Substitutions in a nanobody against a Patescibacteria four-helix bundle protein

The target was a four-helix bundle protein from the Patescibacteria group, possibly one domain of a longer chain: MAESYKNLKIWNDSINLTVDIYSLTKKFPKDEIFGTVSQLRRAVVSISSNIAEGSSRPSKKDYTRFIDISIGSLHEVENLLEITYKLEYISKNDYVKLMGDIQKLGVSIGGFRKYLMKP

The starting nanobody, numbered sequentially along the chain, was: QVQLQESGGGLVQAGGSLRLSCAASGRTSGIFLMGWFRQAPGKEREFVAAINLIDNDTYDADSVKGRFAISRDNAKNTVYLQMNSLKPEDTAVYYCAARSYNRPGGRTTQKLYWGQGTQVTVSS

Backbone model:
Amino acid sequence: MAESYKNLKIWNDSINLTVDIYSLTKKFPKDEIFGTVSQLRRAVVSISSNIAEGSSRPSKKDYTRFIDISIGSLHEVENLLEITYKLEYISKNDYVKLMGDIQKLGVSIGGFRKYLMKP
Amino acid sequence: QVQLQESGGGLVQAGGSLRLSCAASGRTSGIFLMGWFRQAPGKEREFVAAINLIDNDTYDADSVKGRFAISRDNAKNTVYLQMNSLKPEDTAVYYCAARSYNRPGGRTTQKLYWGQGTQVTVSS
């Protein structure tokens, strides 16, 4: 049961997004370690953490609650990327790529949520 | 909640040294980042140094690089700022900061905590 979540596309994509966010935030100004760096890294880790934690719950309804938290965390990452793009911490190319990745992941998580809610 | 208590401030001559301490108490299990900011009269609060409590990576502002070093006590939620080669420009109130997370109902949120500050005065 614990390792079954590692076969999920949404989990693997969220891990890949996490690696990309860690790489991206290494370029941020050092004084942002208490600001946007810490906020982005915690938000993006929360996506995969909740997918994994929810997989241990005894029912699909319980799992869905954790998936909803993952969705909220994905929106938090999206918001923080917008802020940091406007602050000029990230390039347009990185911004466009990551926003595309976020959109695709959001669709995939939404699809998984629908699967969990089927009777 | 988290309470932060600074100590070690005071008056020192230029070229001297001080060591600031910051002890965290309360619900400290979620703290992952601690550090120091300072605010001189008439200036904005500025970043000084930080330590990531997960991997022990450290960060320092260019203005203090090579002169200040942040460290931690492995057995406690306490961080230290060793300040060497002090200059009058280092005169400020120094604030400890900590960032923590928690997961109420699985949702991750972050909170930022501040100490009350400790005065450092460097005379020429």

All structures and binding outcomes described here were predicted by computer, and none was measured.

1. The first variant carried G106N in the binder's CDR3, where the glycine backbone had hydrogen-bonded to target N50. It ranked about level with the starting design, which remained the template. The asparagine gave up that bond and lay against target F66, so a new packing contact may have offset the lost polar one.

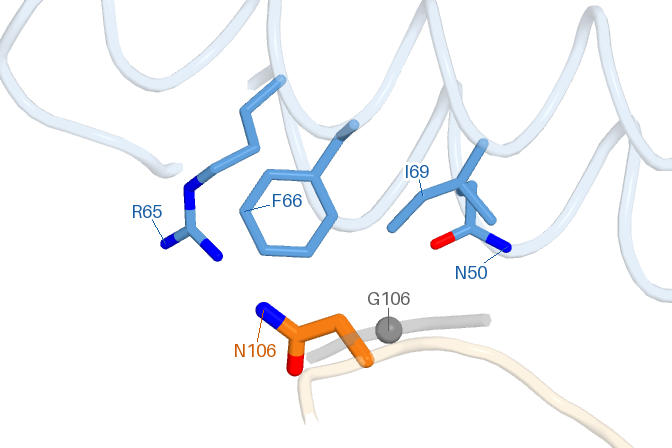
G106N is shown with the old residue in gray, the new one in orange, and target N50, R65, F66 and I69 in blue. Each close-up shows one of several predicted models, with close polar atoms joined by dashes; the text follows the consensus of the predictions, so the two can differ.

2. R99P replaced a CDR3 arginine that packed against target F34 and hydrogen-bonded to both the F34 backbone and target S38. The calculation disfavored it, and R99 stayed. No reliable bound arrangement emerged. Proline restricts the backbone and has little reach, so it may have distorted the loop or left F34 uncovered.

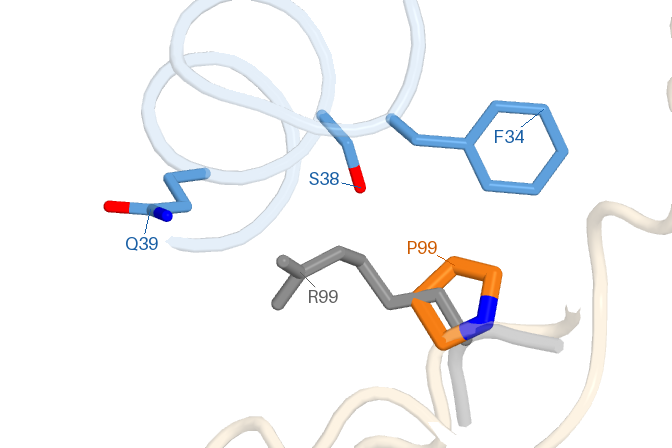
R99P is shown with target F34, S38 and Q39.

3. In CDR2, Y59N shortened a side chain that rested on target I33. The ranking hardly moved, and the template kept its tyrosine. Asparagine still reached I33, which suggested that this contact did not require an aromatic ring.

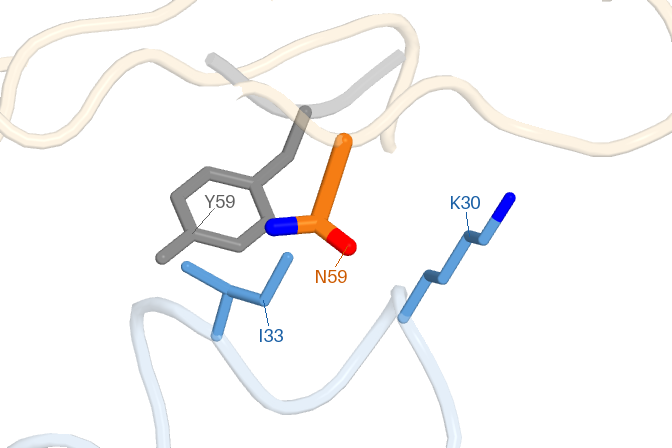
Y59N is shown beside target K30 and I33.

4. P104Y exchanged a CDR3 proline that had no consistent contact with the target. This variant ranked higher and became the template. The tyrosine found no lasting partner either, so the contacts did not explain the gain. Removing proline's backbone constraint may have let the loop settle differently.

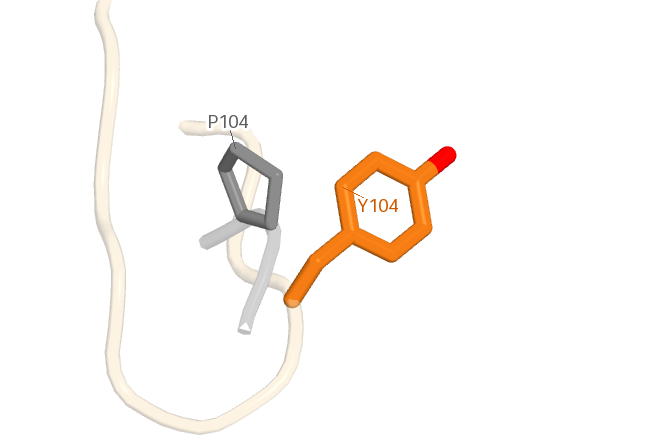
P104Y is shown with no target residue near enough to draw.

5. L33F enlarged a CDR1 leucine that sat against target I33 and F34. It was strongly disfavored and was dropped. The model could no longer place the binder with confidence. Although both side chains are hydrophobic, the rigid ring probably did not fit the space that leucine had filled.

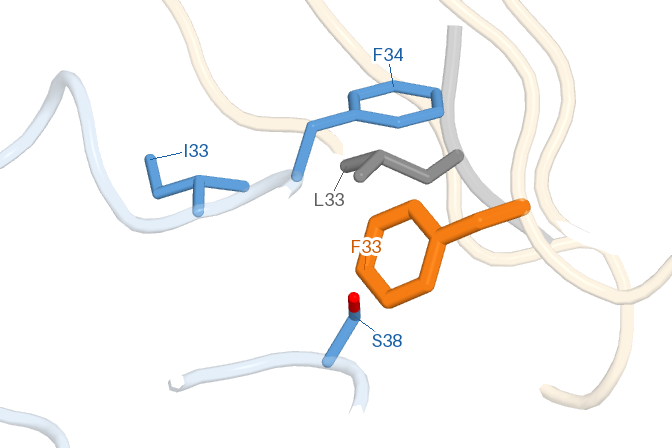
Binder L33F is shown with target I33, F34 and S38.

6. G35S added a small polar side chain in CDR1, where the glycine only grazed target F34. The variant ranked far lower, leaving the template unchanged. It gave no dependable complex to inspect, but a plausible reading was that glycine left room for the target's ring and serine intruded on it.

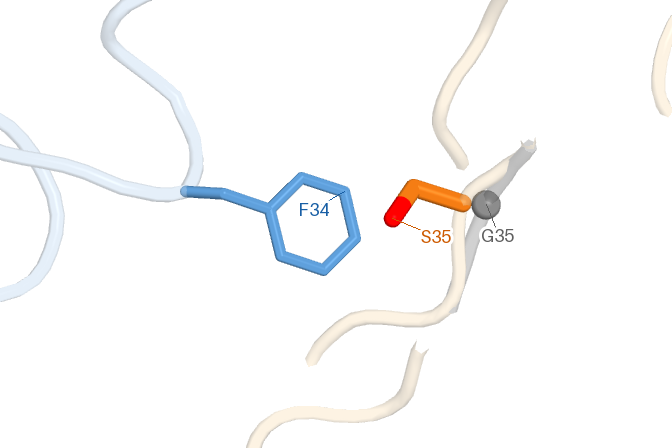
G35S is laid onto the template's pose, next to target F34.

7. T108Q lengthened a CDR3 residue that lay against target R42 and hydrogen-bonded to it through the binder's backbone. The calculation was essentially indifferent, and T108 was retained. Glutamine preserved both interactions and added packing on target S46. The backbone bond apparently did not depend on threonine, and the extra contact brought no evident benefit.

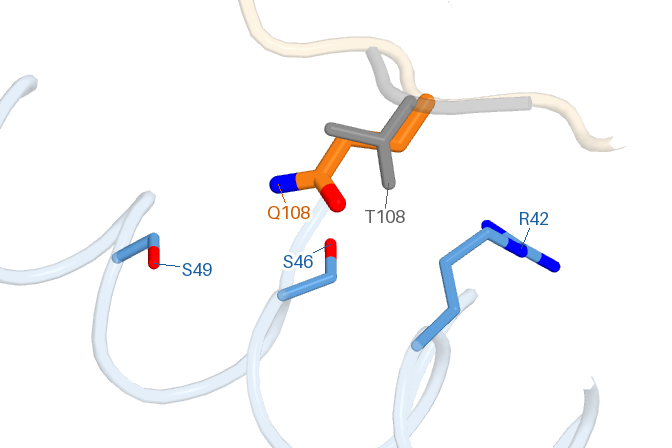
T108Q is shown with target R42, S46 and S49.

8. At the base of CDR3, A97Y put a large aromatic residue where an alanine had touched target F34. It ranked far below the template and was set aside. No convincing binding pose was found. The alanine's methyl group probably lined a snug pocket for F34, which tyrosine would have crowded.

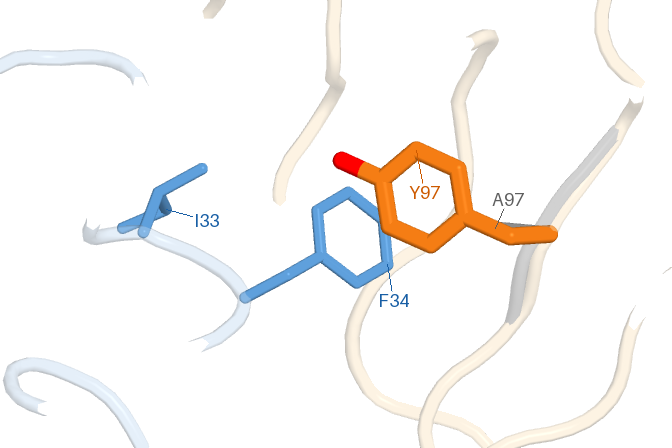
A97Y is laid onto the template's pose, with target I33 and F34.

9. Y101N replaced a CDR3 tyrosine that had leaned on target R42 in the starting design but had no stable partner in the template. The calculation favored it, and it joined P104Y in the new template. N101 only brushed R42. Elsewhere, binder R103 regained a hydrogen bond to target N50, while the backbone of binder T108 lost its bond to R42. The benefit may therefore have come from an adjustment of the loop as a whole.

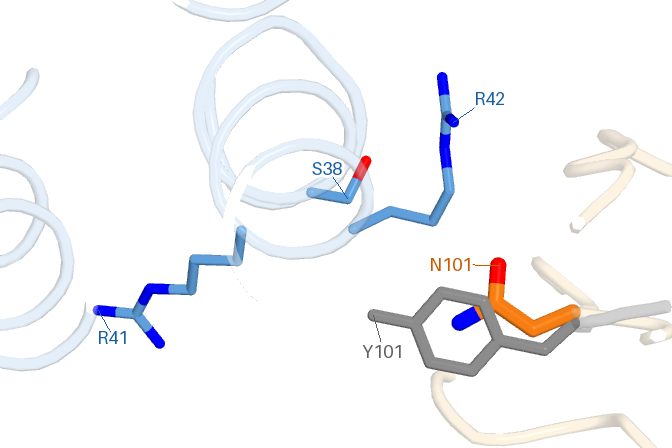
Y101N is shown with target S38, R41 and R42.

10. N101Q added a methylene group to that asparagine, which sat at the fringe of target R42. The two designs ranked about equally, so N101 remained. Glutamine touched R42 just as lightly, and binder F32 lost its packing on target S38. Neither the amide's exact reach nor that CDR1 contact seemed decisive.

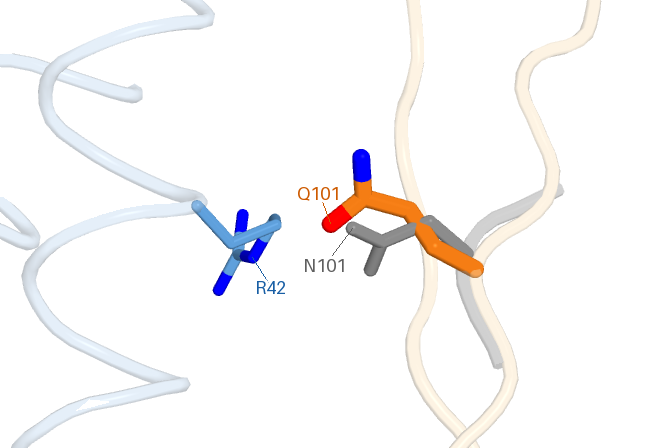
N101Q is shown beside target R42.

11. G35N placed an amide at the CDR1 glycine that lightly touched target F34. The calculation strongly disfavored the variant, and glycine was kept. As with serine, the binder's placement became uncertain. Added bulk beside F34 was a likely cause, though the cost of burying a polar group could also have contributed.

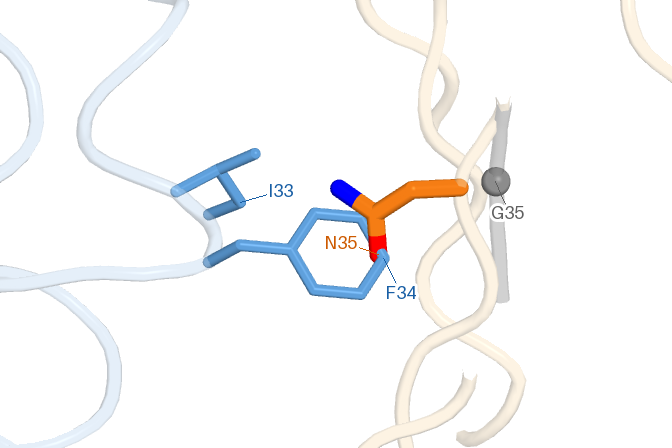
G35N is laid onto the template's pose, with target I33 and F34.

12. G105M introduced a long hydrophobic side chain at a CDR3 glycine that skimmed target F66 and I69. It made no appreciable difference to the ranking and was not adopted. Methionine's contact with both residues was still marginal, so it probably buried little of that hydrophobic patch.

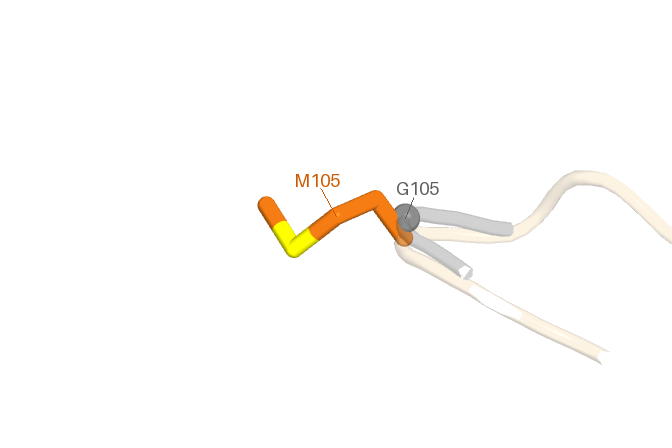
G105M is shown with no target residue close enough to be drawn.

13. R99L put a branched hydrocarbon in place of the CDR3 arginine that packed on target F34 and hydrogen-bonded to the F34 backbone and target S38. The variant ranked higher and took over as the template, carrying P104Y and Y101N with it. Leucine kept the F34 packing and made neither hydrogen bond. Nonpolar enclosure of the ring seemed to matter more than those bonds, which may not have repaid the cost of drawing a charged group out of water. Unlike proline, leucine could also provide that packing without locking the backbone.

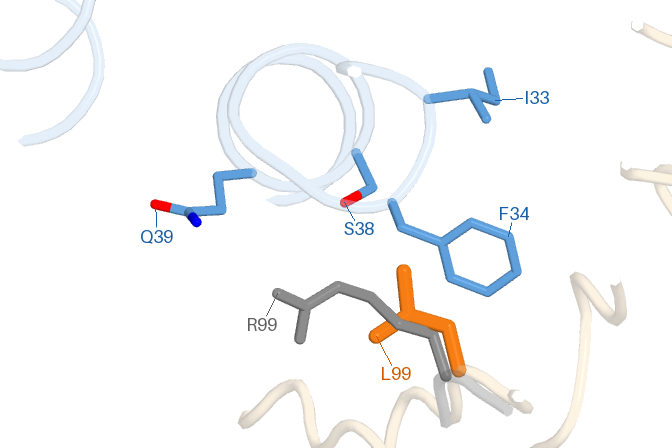
R99L is shown with target I33, F34, S38 and Q39.

14. G106A added a methyl group to the CDR3 glycine whose backbone bonded to target N50. It ranked much lower and was not carried forward. Alanine traded that bond for packing on target F66, binder R103 lost its own bond to N50, and binder T108 recovered its backbone bond to target R42. G106N had made the same local trade without penalty on an earlier template, so losing both N50 bonds together was the likelier explanation.

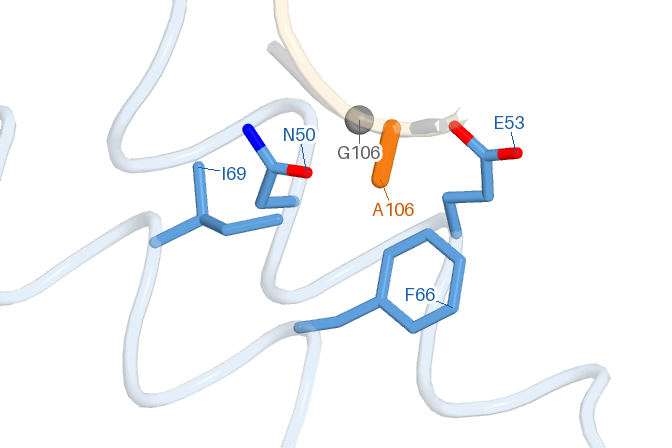
G106A is shown with target N50, E53, F66 and I69.

15. L99F enlarged the CDR3 leucine that rested against target F34. The calculation disfavored it by a wide margin, and L99 stayed. Phenylalanine packed on target F34 and S38, while binder Q110 lost a hydrogen bond to S38. A new salt bridge between binder D60 and target K30 did not compensate. The ring may have been too bulky, disturbing the fit around S38.

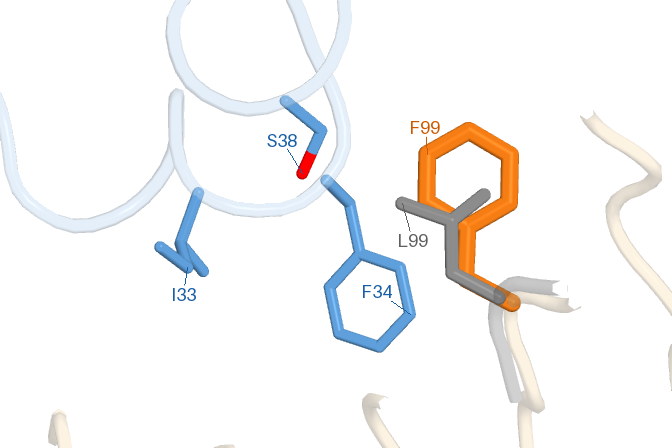
L99F is shown with target I33, F34 and S38.

16. G35A gave a methyl group to the CDR1 glycine at the edge of target F34. This variant ranked far lower, and the template stood. Alanine packed directly on F34, but binder F47 and A50 both lost contact with that ring. Since serine and asparagine had also been strongly disfavored, size was the simplest shared explanation: even a methyl group appeared to push F34 out of its seat.

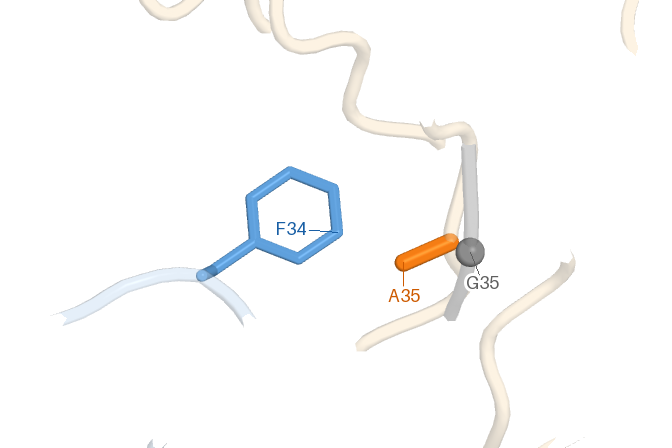
G35A is shown beside target F34.

The best design overall came from variant 13 and combined R99L, Y101N and P104Y. It ranked far higher than the starting nanobody, and its interface was predicted with confidence.

Its sequence was: QVQLQESGGGLVQAGGSLRLSCAASGRTSGIFLMGWFRQAPGKEREFVAAINLIDNDTYDADSVKGRFAISRDNAKNTVYLQMNSLKPEDTAVYYCAALSNNRYGGRTTQKLYWGQGTQVTVSS

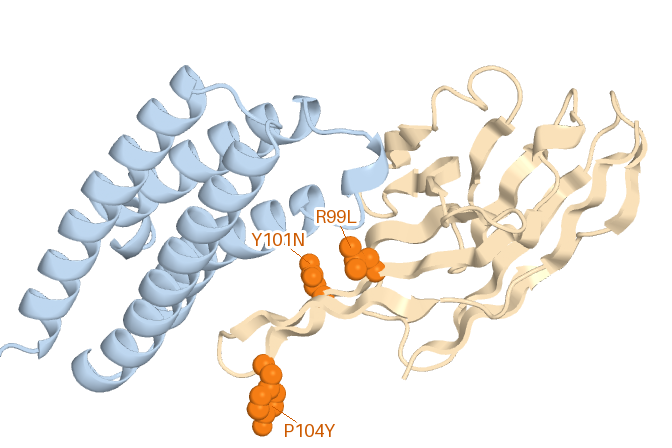
The whole final complex is shown with the target in pale blue, the binder in pale orange, and the side chains of R99L, Y101N and P104Y as orange spheres.

Above all, the predictions favored a closely fitted hydrophobic pocket around target F34. Binder L33, F37, F47, A50, A97, L99 and L112 lined it, and binder L33, F47 and Y59 covered neighboring target I33. Among the residues tried, the pocket did best with glycine at binder position 35, alanine at 97, and leucine at 33 and 99. At its edge, binder D60 and D62 made polar contacts with target K30, although neither was varied.

The favored designs also laid CDR3 along a more polar surface. In the final model, binder Q110 hydrogen-bonded to target S38, binder T108 rested on target R42, binder R103 paired with target E53, and both R103 and the G106 backbone bonded to target N50. Glycine was thus the safest choice at 106. The calculation preferred an amide to tyrosine at 101 and tyrosine to proline at 104, probably through loop shape, while the substitutions tried at 59, 105 and 108 changed little.

For predicted binding, the changes to avoid were added bulk at binder position 35, aromatic rings at 33, 97 or 99, proline at 99, and alanine at 106. None of the retained substitutions added a firm contact of its own, which suggested that this target rewarded room for F34 and a well-seated CDR3 more than extra contacts.